# A nanobody against the small subunit of exodeoxyribonuclease VII

The surface this nanobody covered was a mostly helical, largely hydrophobic patch on the small subunit of exodeoxyribonuclease VII from Oscillospiraceae. Every structure and outcome we will look at came from computation, and nothing was measured.

The target: MRYNMSSELTIEELTAKLKSQLAKLEDNSIPLNEAMEVYREAAITLEQCYDSLDKAKGHLSDINEEIDKLRMKRDEL

The starting nanobody: EVQLVESGGGLVQPGGSLRLSCAASGVTFGNSIMGWFRQAPGKGREFVATHLAFLGVGRTNYADSVKGRFTISRDNAGNSVYLQMNSLRAEDTAVYYCLFITALPRGRGELYPYWGQGTQVTVSS

A model of the two together, with the target as the first chain:
């Protein structure tokens, strides 16, 4: 099953979004209420970054596990 | 669970100084908003100062009534936030509460506020 990426942000897009949000938090001219909202949005963006990394790690782990199973099966034969 | 321990309150003369401390435990300090609110007798809780930290970015905000007299700071090593209070006035007399806000893991941006039990600051001759 192919992963459809056309509607989801890539890691590059997520990190760019996060950098923009961090720049807003550094802007001392923003009032507290706005800074709190940017903080909330940045926490969501960071969560999305971690989710993408976890999916990538999971795929690598699954692949390695399948390779090991195939190698063990072959060695037994 | 998050627990907050305030300290540093006391009795001081007008024009004096105090330093309040708030130590948070049960959480990694990095991405958080910590701050101070105060409550005088018969009044609601009033915003004093916040320190927002997120991925190495920090910013502070102050109530107009304390700007130039109070400074909030944070200990990078110890999960603590401080309030340096200078040029204290009788109107600063209140119970000062520490506030700690963090995002729930996988909470889709939901922020959880935690409050300390408070420390008394009394400014009197």
């Amino acid at each position: 099953m192919r992963y459809n990426m056309s509607s989801e942000l890539t890691i590059e897009e997520l990190t760019a979004k996060l950098k923009s949000q961090l720049a807003k938090l550094e802007d001392n001219s923003i009032p507290l209420n706005e800074a709190m909202e940017v903080y909330r949005e940045a926490a969501i963006t960071l969560e999305q970054c971690y989710d993408s990394l976890d999916k990538a790690k999971g795929h690598l782990s699954d692949i390695n596990e399948e390779i090991d199973k195939l190698r063990m099966k072959r060695d037994e034969l | 669970e998050v627990q907050l321990v305030e300290s540093g309150g006391g009795l001081v003369q007008p024009g004096g100084s105090l330093r309040l401390s708030c130590a948070a435990s049960g959480v990694t300090f990095g991405n958080s908003i910590m701050g101070w609110f105060r409550q005088a007798p018969g009044k609601g809780r009033e915003f004093v100062a916040t320190h927002l930290a997120f991925l190495g970015v920090g910013r502070t905000n102050y109530a107009d009534s304390v700007k130039g007299r109070f400074t909030i700071s944070r200990d990078n090593a110890g999960n603590s936030v401080y309030l340096q209070m200078n040029s204290l006035r009788a109107e600063d007399t209140a119970v000062y509460y520490c506030l700690f806000i963090t995002a729930l893991p996988r909470g889709r941006g939901e922020l959880y506020p935690y409050w300390g039990q408070g420390t008394q600051v009394t400014v009197s001759s």

We number each chain sequentially, without an antibody scheme. At the start, the binder's CDR2 lay across target L18, L22, L25 and L46, CDR1 met M36 and Y39, the framework covered L32, and CDR3 reached E47 and D51. Each step made substitutions in the template, the best design up to then, and was compared with it.

## I33V + G58S + R106A

With I33V + G58S + R106A, computed binding went up, and this became the template. In CDR1, valine kept the packing on target M36 and Y39, while CDR2 position 58 stayed out of contact. Alanine at 106 gave up a salt bridge to D51 and a backbone hydrogen bond to E47. Elsewhere in CDR3, however, I101 now packed on M36, and A103 settled against Y39 with a backbone hydrogen bond. That closer fit may have outweighed the losses, though no single substitution could be credited.

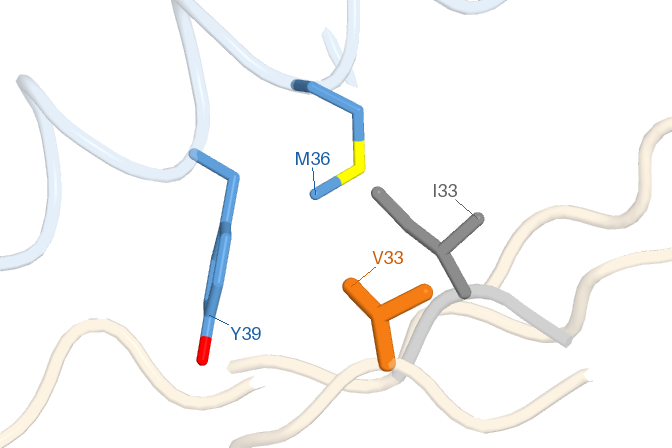
I33V beside target M36 and Y39, with the old side chain gray, the new one orange and the target's residues blue. Throughout, dashed lines are the polar contacts of just the one model drawn; some don't hold up in repeat predictions, and the text doesn't count them.

## N31A + T50F + L52M

N31A + T50F + L52M ranked far lower. In the template, the backbone of N31 bonded to target Y39, T50 rested on L32, and L52 lay against L25 and Y39. The variant could not be placed reliably, so crowding by the bulky phenylalanine was only a guess.

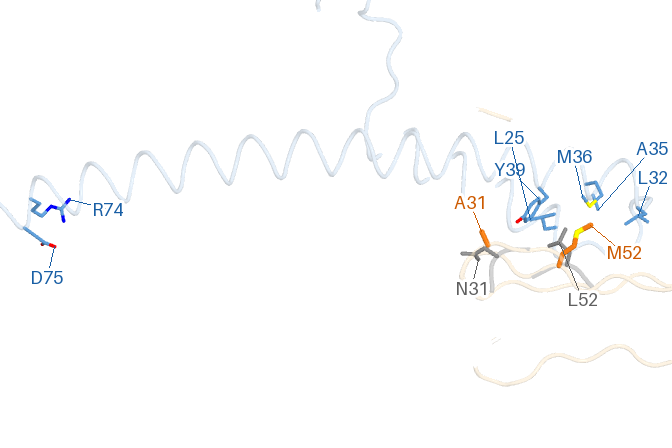
L52M and N31A, with target residues including L25, M36 and Y39.

## P113K

P113K was predicted to strengthen binding and was carried forward. Neither proline nor lysine at this CDR3 position held on to the target, so the contacts did not explain the gain.

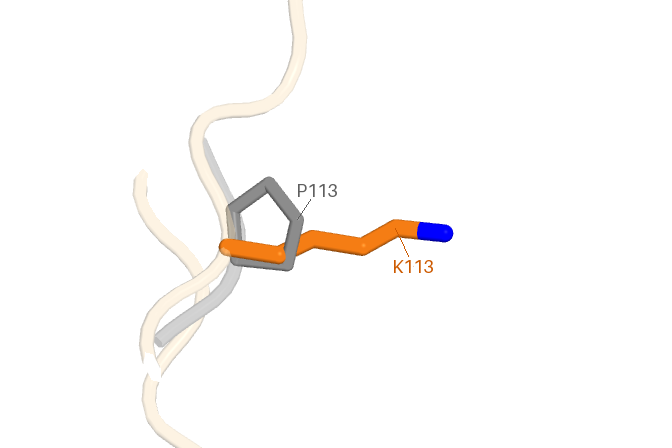
P113K, with no target residue near enough to draw.

## F54A + R59K

Computed binding fell sharply with F54A + R59K, and no dependable pose emerged. The ring of F54 had nestled among target L22, L25, Y39, A42, A43 and L46, while R59 hydrogen-bonded to the backbone of L25, D27 and I30. Alanine cannot fill such a space, and lysine offers fewer donors than arginine. Either loss could have mattered.

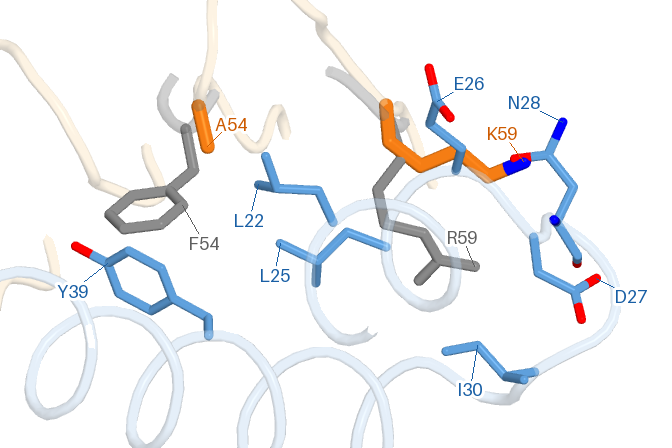
F54A and R59K, laid onto the earlier pose, near target L22, L25, D27, I30 and Y39.

## V33I + R108G

V33I + R108G ranked lower. The restored isoleucine packed on target Y39 but missed M36, and I101 and A103 lost their hold on those residues. R108 had made no lasting contact, and glycine merely brushed I44 and E47. Perhaps the extra methyl at 33 displaced CDR3.

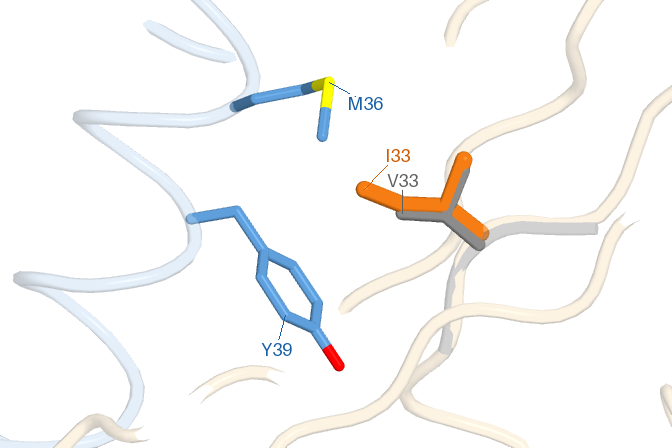
V33I beside target M36 and Y39.

## N31D + L104D

N31D + L104D was predicted to weaken binding. Aspartate at 31 kept the backbone bond to target Y39. At 104 it lost leucine's packing on A43, and neighbouring A103 let go of Y39. A carboxylate probably suited this nonpolar spot poorly, especially with acidic E47 nearby.

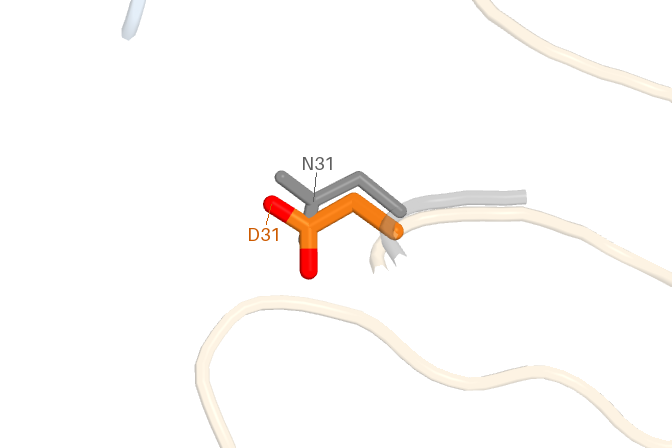
N31D, with no target residue within drawing range.

## L52I + A103F + L111I

L52I + A103F + L111I sent computed binding far down. Residue 52 moved from target L25 and Y39 to A35 and M36. Phenylalanine at 103 lay on A43 and I44, without alanine's packing and backbone bond at Y39, while 111 still met Y39 and R40. The looser grip around Y39 was a plausible cause.

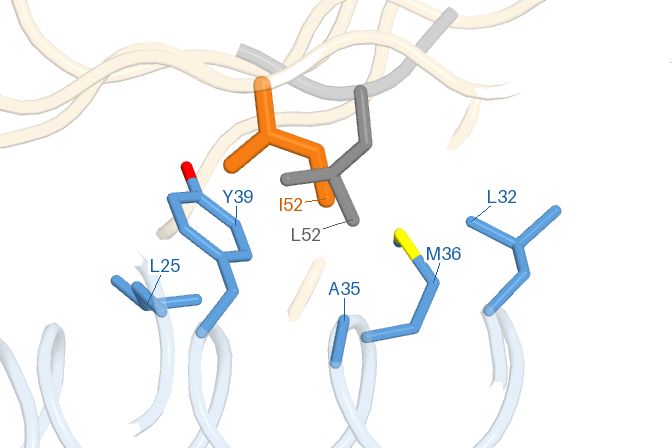
L52I among target L25, A35, M36 and Y39.

## F54Y + E110N

The variant with F54Y + E110N ranked below the template. Tyrosine kept much of the ring's packing but lost target A43 and L46, suggesting that a hydroxyl fitted this hydrophobic site badly. Position 110 stayed clear of the target, and a new backbone bond from binder R108 to E47 did not make up the difference.

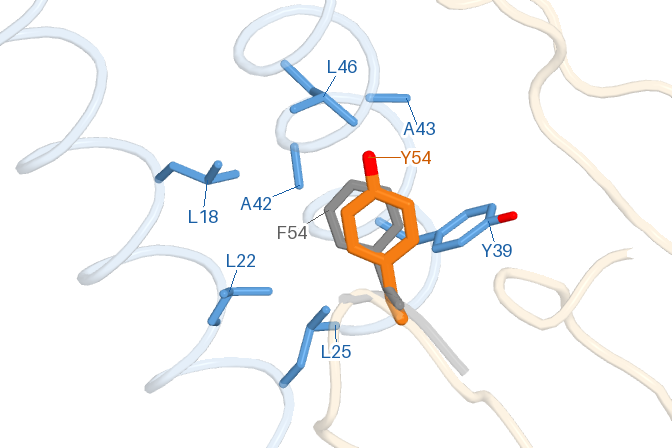
F54Y amid target L22, L25, Y39, A43 and L46.

## V33Y + L55I + A103V

Computed binding went down with V33Y + L55I + A103V. Tyrosine at 33 added target L32, isoleucine at 55 kept L18, L22 and L46, and valine at 103 added R40 and A43 while still bonding to Y39. Binder F54, however, slipped off L25. The larger side chains may have nudged CDR2 out of place.

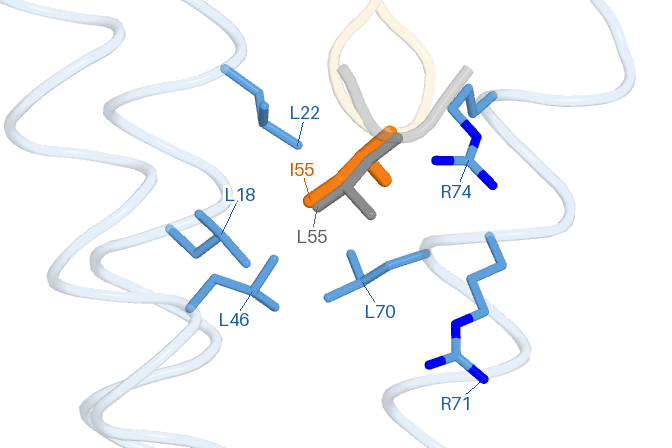
L55I near target L18, L22 and L46, with the old binder laid onto the new pose.

## V33I + A103S + A106R

V33I + A103S + A106R ranked lower as well. In the template, A106 had by now come to rest on target A43, I44 and E47. Arginine instead bonded to E47 through the backbone and formed salt bridges with D51 and D54. But serine at 103 only grazed Y39, and both 33 and I101 lost M36. Exposed charge pairs, which compete with water, apparently could not replace that packing.

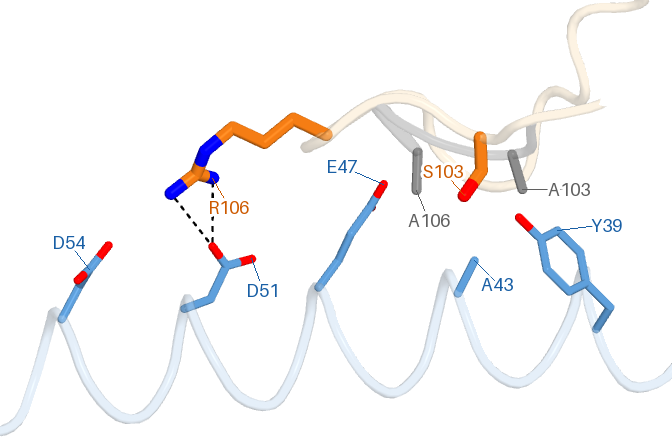
A106R and A103S near target Y39, E47, D51 and D54, with the old binder laid onto the new pose.

## V33I + S58G + A106G

The prediction for V33I + S58G + A106G was weaker binding. Position 58 remained out of contact, and glycine at 106 traded alanine's packing for a backbone bond to target E47. Once again, isoleucine at 33 came with the loss of M36 by both itself and I101, and A103 left Y39. The recurrence suggested that valine left better room for CDR3.

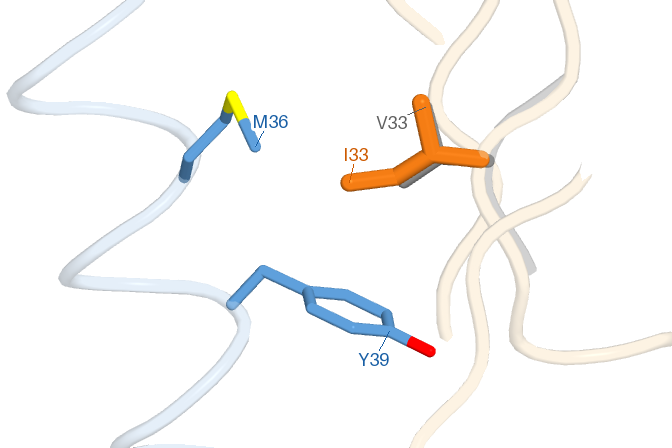
V33I beside target M36 and Y39, with the old binder laid onto the new pose.

## S32T + F54Y + L104F

S32T + F54Y + L104F lowered computed binding. Threonine at 32, like serine, scarcely reached target Y39, and phenylalanine at 104, like leucine, packed on A43. Tyrosine at 54 now hydrogen-bonded to the backbone of A42 and A43, yet again lost its packing on A43 and L46, making it the likeliest cause.

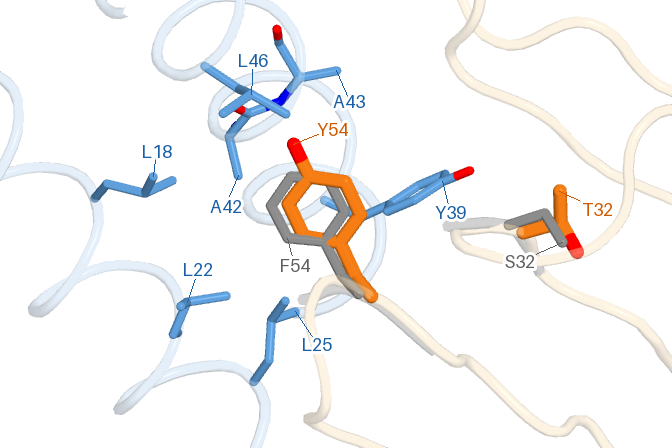
F54Y and S32T, with target residues including Y39, A42, A43 and L46.

## A103L

A103L alone ranked far lower. Leucine packed on target Y39 and A43, but the backbone hydrogen bond to Y39 disappeared. Alanine was presumably small enough to let the main chain come close, and leucine held it away.

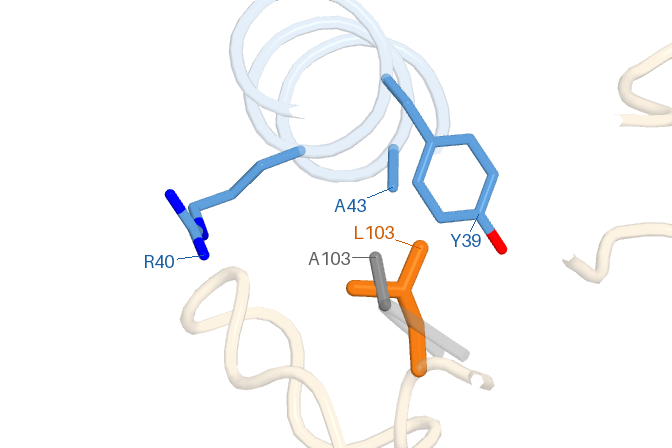
A103L beside target Y39, R40 and A43.

## I101V + G109L

I101V + G109L left computed binding about level, and the template stayed. Valine preserved the packing on target M36. Leucine at 109 gave up glycine's backbone bond to R40 and hardly met that residue, so the bond seemed dispensable here.

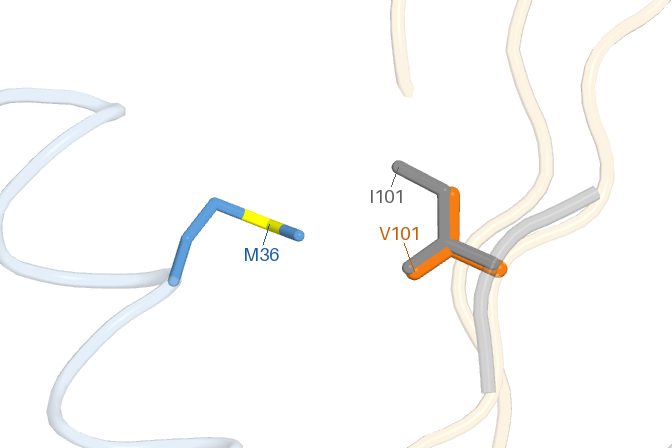
I101V next to target M36.

## T50V + L104F

T50V + L104F ranked higher and became the template. Threonine at 50 had by then only skimmed target L32, and valine, with a methyl in place of the hydroxyl, packed against it. Phenylalanine at 104 reached beyond A43 to L46 and E47, and binder F54 gained L18. Both substitutions extended nonpolar contact, though their shares could not be separated.

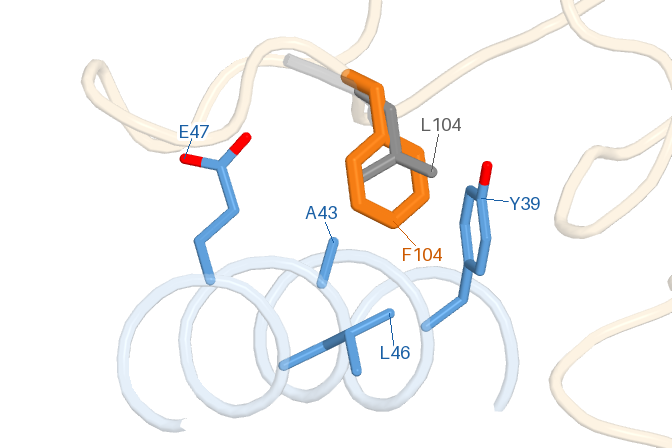
L104F with target Y39, A43, L46 and E47.

## I101G + F104Q + G109P

I101G + F104Q + G109P was predicted to weaken binding greatly. Glycine at 101 lost target M36, glutamine at 104 lost A43, L46 and E47, and proline at 109 lost the backbone bond to R40. Binder A103 no longer bonded to Y39, and L52 shifted off L25. Stripping hydrophobic side chains from CDR3 probably unsettled the wider interface.

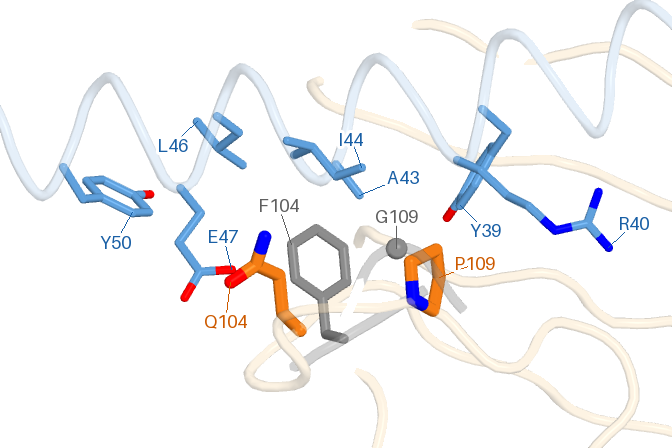
F104Q and G109P near target R40, A43, L46 and E47.

## L52A + L55R

With L52A + L55R, computed binding dropped steeply, and the binder's position became uncertain. L52 had covered target L25 and Y39, and L55 had covered L18, L22 and L46. Alanine would probably leave a gap, while arginine would push a charge among leucines.

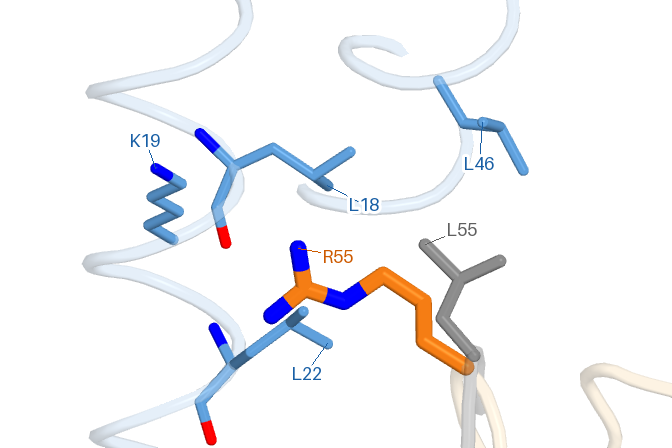
L55R, laid onto the earlier pose, near target L18, K19, L22 and L46.

## What this target wants

The best design carried I33V + T50V + G58S + L104F + R106A + P113K. It ranked far above the start, with a moderately confident predicted interface.

Its sequence: EVQLVESGGGLVQPGGSLRLSCAASGVTFGNSVMGWFRQAPGKGREFVAVHLAFLGVSRTNYADSVKGRFTISRDNAGNSVYLQMNSLRAEDTAVYYCLFITAFPAGRGELYKYWGQGTQVTVSS

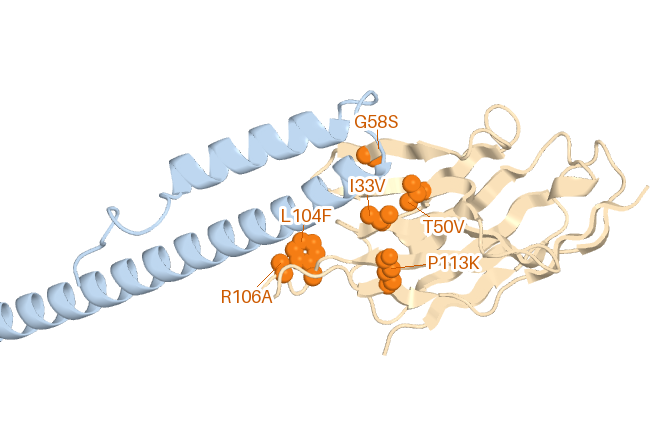
The final complex, with the target pale blue, the binder pale orange and side chains that differ from the start as orange spheres.

The predictions favored a close hydrophobic fit. In CDR2, that meant leucines at 52 and 55 and phenylalanine at 54 over the target's leucines and Y39, with V50 joining framework F47 and N61 on target L32. Arginine at 59 bonded to the target's backbone around D27, though its role was never isolated.

Around target M36 and Y39, they favored valine at binder position 33, isoleucine or valine at 101 and, most clearly, alanine at 103, whose backbone could reach Y39. Toward target A43 and E47, the preferred design had phenylalanine at 104 and alanine at 106. Lysine at 113 helped without any steady contact.

They argued against added bulk at 33 or 103, a hydroxyl on the ring at 54, polar or charged residues at 55 or 104, and trading packing for salt bridges at the edge. Most of these lessons were inferred from substitutions made together.